# Reshaping a minibinder, swap by swap

Our target is a flavodoxin-like domain-containing protein from Propionibacteriales.

Target sequence: MSILIATESYFGNTSAIADAITEGLTDVLGASRTLIVTAGDAGATLPAGLKAVIVAAPTHDFSLPTPRTREQARTKGSTASNTRGVREWIEVLQPVADLPVVTIDTSTKTRFTPGTASKAAYKSLKKRGFNDARRGPSFYVTGVQGPLLEAELRRAHRWGQDFIQSLTV

Starting binder, 74 residues: DNVKEITVVSSSVSEVVRKIAEVFESLDPDNASIRVRKVGEDPDGDIDITVRIEYNGNPEAFEKLLAKLIEVLR

Here is the predicted structure of the unmutated complex.
């Protein structure tokens, strides 16, 4: 099964979650082939033969990153150079109505959050015409620069195992 | 170990991703993960792209996957 993971990350936390998910996918033998790419570079047309897409982004201001919050990350020491990310990518994607697209994010843990990047991406994908878009989990950081909370890499790895098994088989 | 990184030149990252997806359909490899990352762009618009292959299967199948990727991407 071919899985595309499109990522956006500024301080390594979202990338680390995406890597843990990928390890979870590959631990289920014979189940997955995974392509990982930066969302800003992924292009408007998804490759053929995908069984699912996973979209991973950090939560900025209770939503997806914007040009302003990306510049703020660079000012705070992010070495990521991308000026476009998941927000802009979804706006140009050619929809595939029946393709599962799951959104995940990194977020600070709050009791009642007004929003997360995965919620914003999910809504945009639905509006774009991805009818099997699905909101996935948030993975928690102590602040915008991290670190991840203790068990989050293990939780991401387990989620990846469960996800690939739910698709097939 | 079954890890290899190659660098290719292309006009777009998405074209490299598309070609890799076609190789996946052709060879149907087990438990491969391939990371595609833009590492540079020259003034003419050519893009330097790293392709990192990690494979959790037998070494013969890894060599076949790698040979096909090199053929298709170069």
């Amino acid at each position: 099964m071919s899985i595309l993971i499109a990522t956006e990350s500024y301080f390594g936390n979202t990338s680390a979650i995406a890597d843990a998910i990928t390890e979870g996918l590959t631990d289920v033998l014979g189940a997955s082939r995974t392509l990982i790419v930066t969302a800003g570079d992924a292009g408007a047309t998804l490759p053929a033969g995908l069984k699912a897409v996973i979209v991973a982004a950090p939560t900025h201001d209770f939503s997806l990153p914007t040009p302003r919050t990306r510049e703020q990350a660079r000012t705070k020491g992010s070495t990521a150079s991308n000026t476009r990310g998941v927000r802009e990518w979804i706006e140009v994607l050619q929809p595939v109505a029946d393709l599962p697209v799951v959104t995940i994010d990194t977020s600070t843990k709050t009791r009642f959050t007004p929003g997360t990047a995965s919620k914003a991406a999910y809504k945009s994908l639905k509006k774009r015409g991805f009818n099997d878009a699905r909101r996935g989990p948030s993975f928690y950081v102590t602040g915008v620069q991290g670190p991840l909370l203790e068990a989050e890499l293990r939780r991401a790895h387990r989620w990846g195992q469960d996800f690939i098994q739910s698709l097939t088989v | 170990d079954n890890v290899k990184e190659i660098t290719v030149v292309s006009s777009s990252v998405s074209e490299v991703v598309r070609k890799i997806a076609e190789v996946f359909e052709s060879l149907d490899p087990d438990n491969a993960s391939i990371r595609v990352r833009k590492v540079g762009e020259d003034p003419d618009g050519d893009i330097d792209i790293t392709v990192r292959i990690e494979y959790n299967g037998n070494p013969e199948a890894f060599e076949k996957l790698l040979a096909k990727l090199i053929e298709v991407l170069r």

Every structure and outcome here is a model's prediction, untested by experiment.

## N56L

We begin with N56L, in a binder loop where Asn56 just brushes the target's Thr26 and Leu29.

By the model, this candidate is about as likely to bind as the starting design, which remains the current lead. Leucine only grazes Thr26, so probably little is at stake.

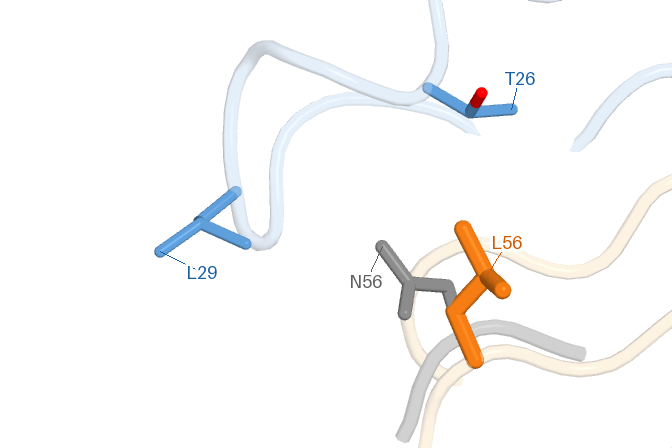
N56L beside the target's Thr26 and Leu29, with the old side chain gray, the new one orange and target residues blue. These views use one predicted model apiece and draw its polar contacts as dashes; the text follows the consensus of the predictions, so the two can differ.

## V17A

Now take V17A. In the binder's first helix, Val17 rests against the target's Val37.

The model finds binding less likely, and we keep the current lead. Alanine hardly reaches the target's Leu35 and Val37, and binder Ile34 loses Leu35. Despite new contacts elsewhere, the shorter side chain probably leaves this hydrophobic patch underfilled.

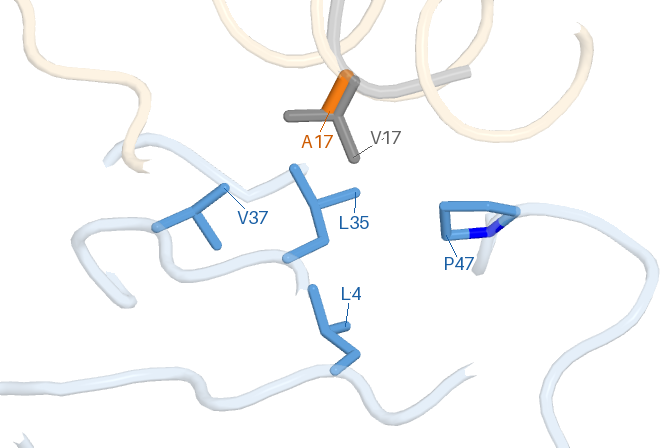
V17A with the target's Leu4, Leu35, Val37 and Pro47.

## R35E and V36I

Both swaps fall in the binder's second strand. Arg35 forms a salt bridge with the target's Asp19 and leans on its Ile36, with which Val36 shares backbone hydrogen bonding.

This candidate is far less likely to bind, by the model, and is dropped. It cannot be placed reliably on the target. Glutamate could repel Asp19, though we cannot separate the two swaps.

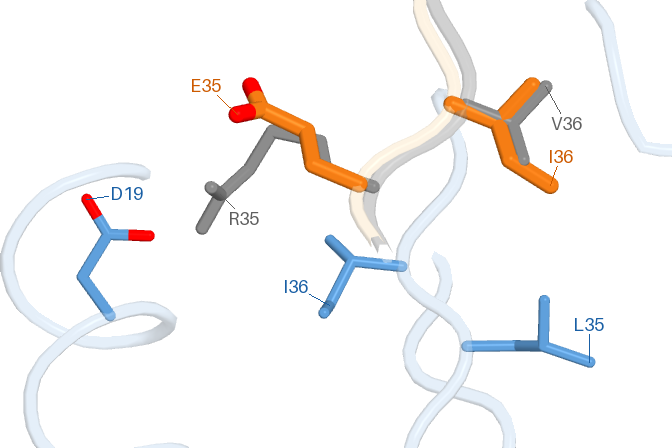
R35E and V36I laid onto the earlier pose, near the target's Asp19, Leu35 and Ile36.

## I34S and K38S

The binder's Ile34 pairs its backbone with the target's Thr34 and Ile36, while its side chain meets Leu35. Binder Lys38 lies against the target's Asp41.

Predicted binding becomes far less likely, so neither swap stays. The model settles on no dependable arrangement. Small, polar serines plausibly sacrifice too much packing, but either could be responsible.

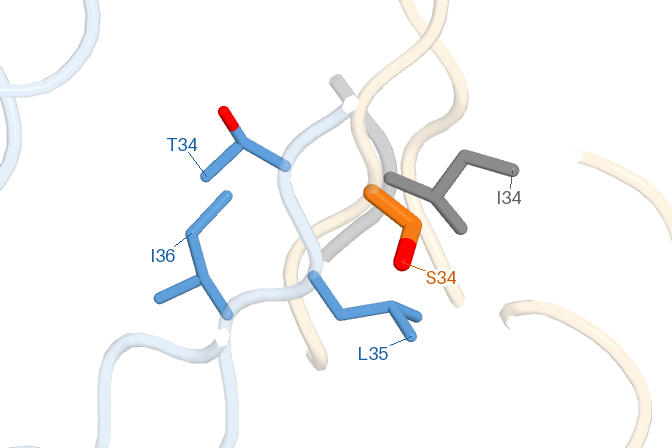
I34S laid onto the earlier pose, with the target's Thr34, Leu35 and Ile36.

## S14R

Back in the binder's first helix, Ser14 skims the target's Asp41, Ala42 and Gly43.

The model rates this candidate less likely to bind, and serine stays. Arginine reaches Gly43 but forms no salt bridge with Asp41. Perhaps so little contact cannot repay confining a flexible, charged side chain.

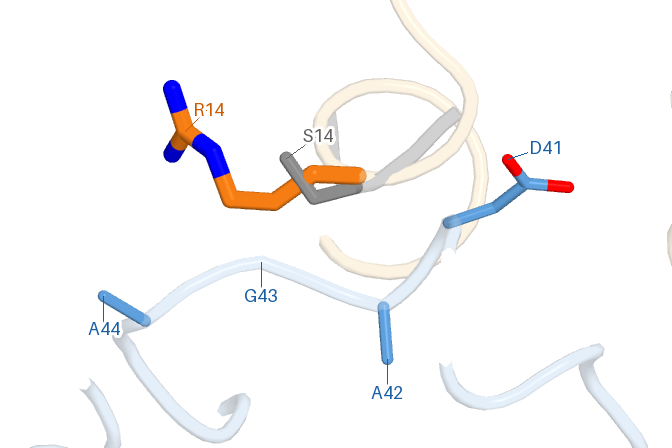
S14R beside the target's Asp41, Ala42, Gly43 and Ala44.

## A32P

Ala32, in the binder's second strand, hydrogen-bonds backbone to backbone with the target's Thr34.

With proline, binding is far less likely by the model, and we discard it. That bond survives, and new contacts with the target's Arg33 and Thr34 appear. Yet binder Ile20 loses Leu35, Asp28 loses its salt bridge to Arg33, and Lys38 loses Asp41. The ring may shift the whole fit.

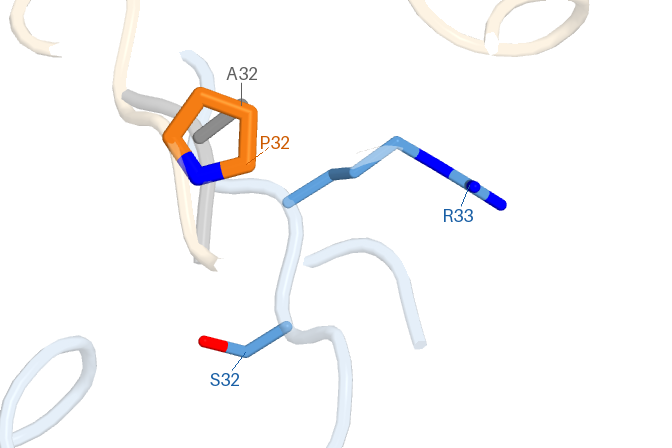
A32P with the target's Ser32 and Arg33.

## V13Q, D28G and N31M

Here the binder's helical Val13 touches the target's Asp41. In the following loop, Asp28 forms a salt bridge with the target's Arg33, while Asn31 contacts Leu29 and hydrogen-bonds to the backbones of Gly30 and Ser32.

The trio is far less likely to bind, says the model, and is set aside. Its placement is uncertain. Removing the charge facing Arg33 may contribute, but no swap is isolated.

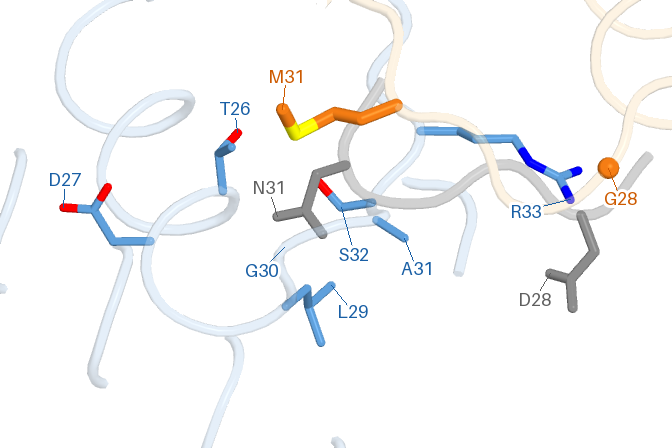
N31M and D28G near the target's Leu29, Gly30, Ser32 and Arg33.

## N56D

We return to the binder's Asn56, lightly touching the target's Thr26 and Leu29.

The predicted chance of binding is essentially unchanged, and the current lead stands. Aspartate, like leucine, merely brushes Thr26, suggesting a tolerant edge of the interface.

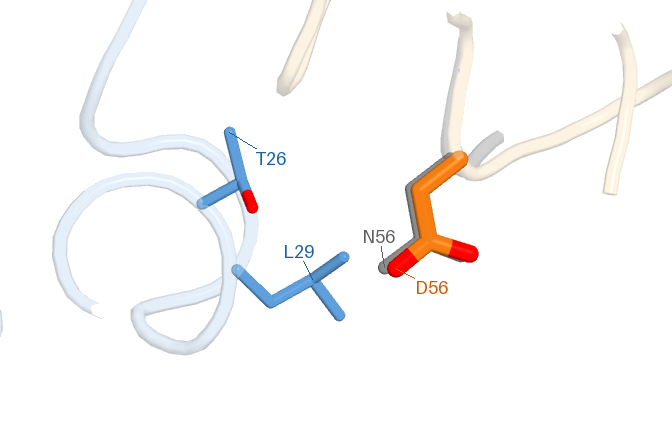
N56D beside the target's Thr26 and Leu29.

## A21I, S33Y and N56F

The binder's helical Ala21 sits against the target's Pro47. Strand residue Ser33 skims the target's Thr22, Thr26, Thr34 and Ile36, and Asn56 skims Thr26 and Leu29.

By the model, this combination is far less likely to bind, so it goes no further. Ile21 reaches Leu35, Pro47 and Leu50, Tyr33 meets Thr22, and Phe56 meets Thr26, while binder Phe24 loses Thr34. Crowding is possible, but these contacts hardly explain such a fall.

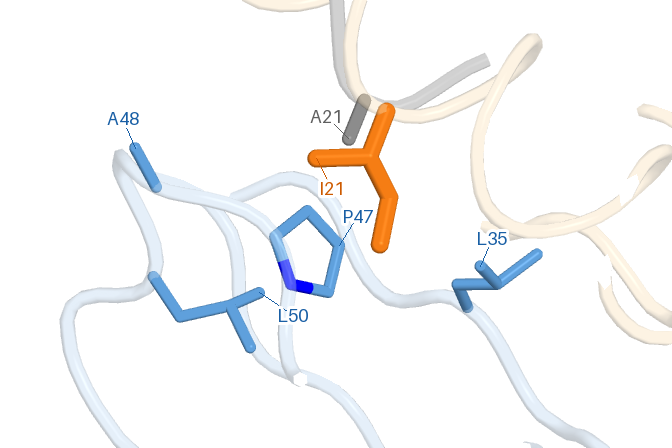
A21I among the target's Leu35, Pro47, Ala48 and Leu50.

## R18M and A32D

Arg18, on the binder's helix, has only glancing contact with the target's Pro47. Ala32 supplies backbone pairing with the target's Thr34.

Binding is far less likely in the model, and both swaps are dropped. Met18 settles against Pro47, but Asp32 loses the pairing and only grazes Ser32 and Arg33. Aspartate suits strands poorly and is our suspect, although methionine could contribute.

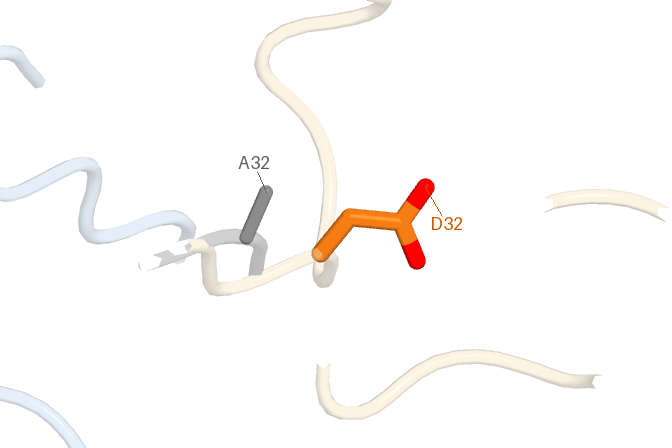
A32D with the old binder laid onto the new pose, and no target residue close enough to draw.

## R35D

This swap changes only the binder's Arg35, partner of the target's Asp19 and Ile36.

The model judges it far less likely to bind, so arginine stays. No trustworthy complex emerges. As with glutamate, attraction to Asp19 presumably turns into repulsion, and the short side chain offers Ile36 less cover.

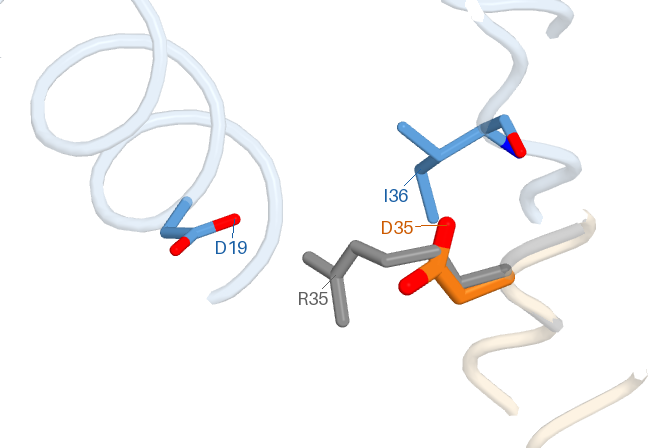
R35D laid onto the earlier pose, with the target's Asp19 and Ile36.

## V13F and N31Y

Recall that binder Val13 touches the target's Asp41, while Asn31 meets Leu29 and bonds to the backbones of Gly30 and Ser32.

This pair comes out far less likely to bind, by the model, and is left behind. Phe13 adds the target's Val37, and other contacts form, including a salt bridge from binder Lys38 to Asp41. But Tyr31 keeps only Leu29. Losing the backbone pairing may outweigh those gains, though neither swap is tested alone.

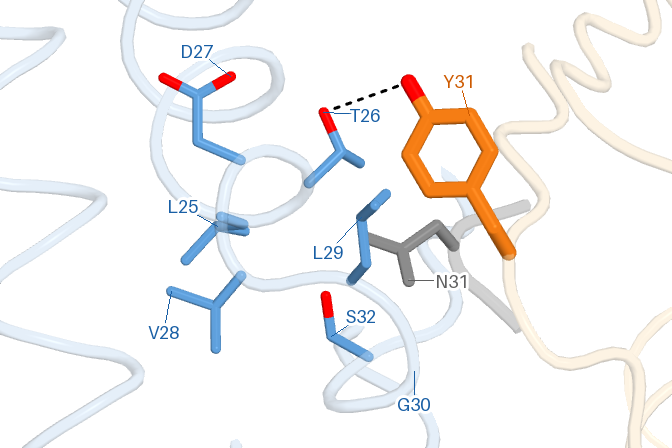
N31Y near the target's Thr26, Leu29, Gly30 and Ser32.

## A32I

Consider isoleucine at the binder's Ala32, whose backbone pairs with the target's Thr34.

Again the model finds binding far less likely, and alanine remains. The candidate has no convincing position on the target. Isoleucine normally suits strands, so, alongside proline and aspartate, this suggests a shortage of room.

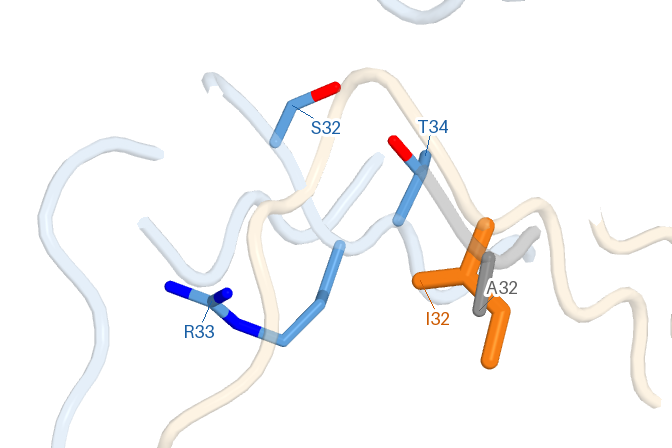
A32I laid onto the earlier pose, beside the target's Ser32, Arg33 and Thr34.

## S14W

Next is S14W, where the binder's serine makes only faint contact with the target's Asp41, Ala42 and Gly43.

This candidate is more likely to bind, by the model, and becomes the current lead. Trp14 lies against the target's Ala42, Gly43, Leu46 and Pro47 and hydrogen-bonds to the backbone of Thr45. Its broad, rigid ring apparently fits this largely nonpolar loop as arginine does not.

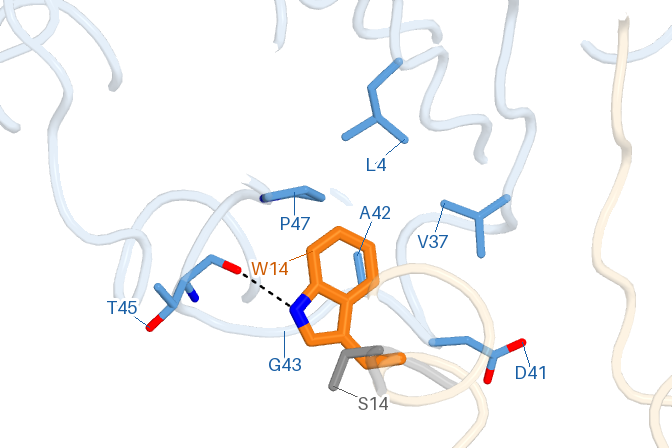
S14W with the target's Ala42, Gly43, Thr45 and Pro47.

## A21V, F24M and D28E

With Trp14 in place, binder Ala21 touches the target's Pro47, Phe24 covers Arg33, Thr34 and Leu35, and Asp28 forms a salt bridge with Arg33.

Together, the swaps make predicted binding more likely, and all join the current lead. Val21 adds Leu50, while Met24 meets Ser2, Arg33 and Leu35. Glu28 rests against Arg33, whose salt bridge passes to binder Asp30. Modest growth beside a flexible methionine may fit more snugly, but the credit belongs to the group.

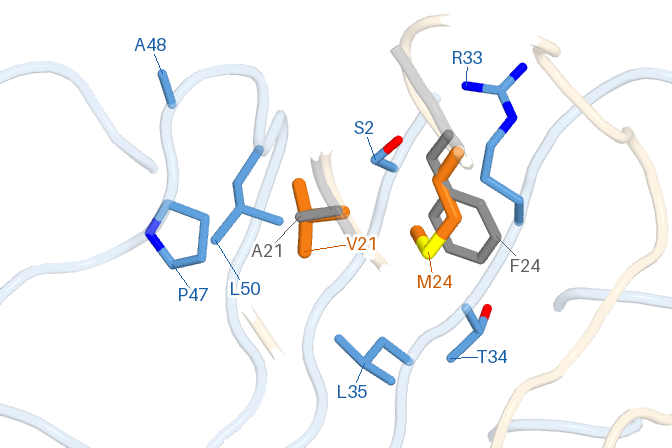
F24M and A21V near the target's Ser2, Arg33, Leu35, Pro47 and Leu50.

## N31G and R52N

In the current lead, Asn31 touches the target's Leu29, hydrogen-bonds to the backbones of Thr26, Val28 and Gly30, and pairs with Ser32. Arg52, in the binder's third strand, has no lasting target contact.

The model finds this candidate more likely to bind, so both swaps carry forward. Gly31 keeps only the Ser32 pairing, which tyrosine lost. Binder Asp30 now touches Ser32, and Asn56 bonds to Thr26's backbone. Glycine may let the loop settle, though Asn52, still without steady target contact, could act through the fold.

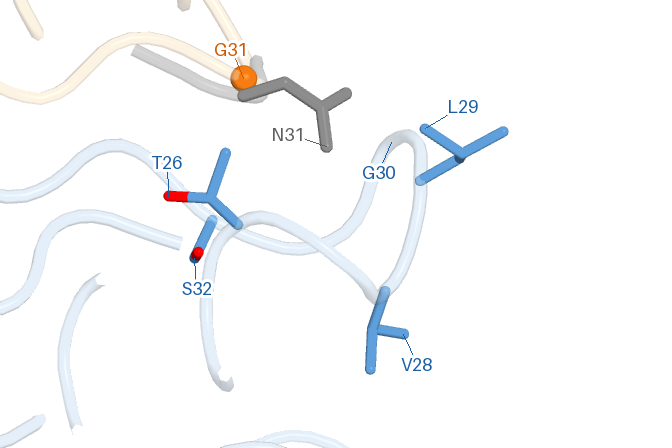
N31G with the target's Thr26, Val28, Leu29, Gly30 and Ser32.

## What this target wants

The best design carries S14W, A21V, F24M, D28E, N31G and R52N. By the model, it is far more likely to bind than the start, with a confidently predicted interface.

Final binder: DNVKEITVVSSSVWEVVRKIVEVMESLEPDGASIRVRKVGEDPDGDIDITVNIEYNGNPEAFEKLLAKLIEVLR

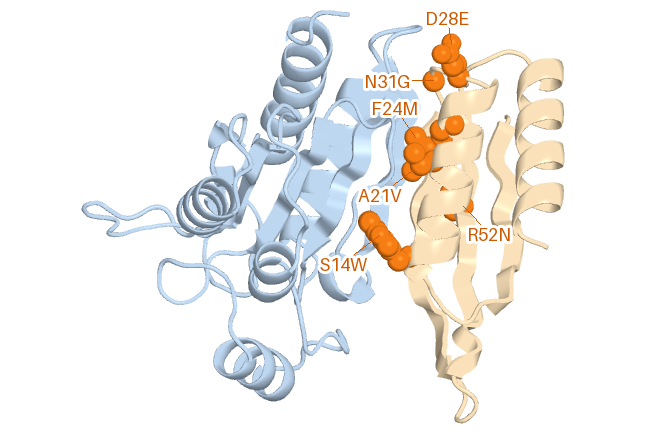
The final complex, with the target pale blue, the binder pale orange and side chains changed from the start as orange spheres.

The predictions favor a binder whose residues 31, 32, 34 and 36 pair backbones with the target's Ser32, Thr34 and Ile36. That calls for alanine at 32, with glycine apparently welcome at 31. Hydrophobic Ile34 covers the target's Leu35, and positive Arg35 faces its Asp19.

On the binder's helix, they favor tryptophan at 14, against the target's loop from Ala42 to Pro47. Medium-sized hydrophobic residues at 17, 20, 21 and 24 cover the target's Leu35, Val37, Pro47 and Leu50. Acidic binder residues at 25, 28 and 30 surround the target's Arg33, while Val13 and Lys38 meet its Asp41.

What should we avoid? The predictions disfavor negative charge at binder position 35, larger residues at 32, alanine at 17 and arginine at 14. Extra contacts alone are a poor guide, since several candidates gain them and still become less likely to bind in the model.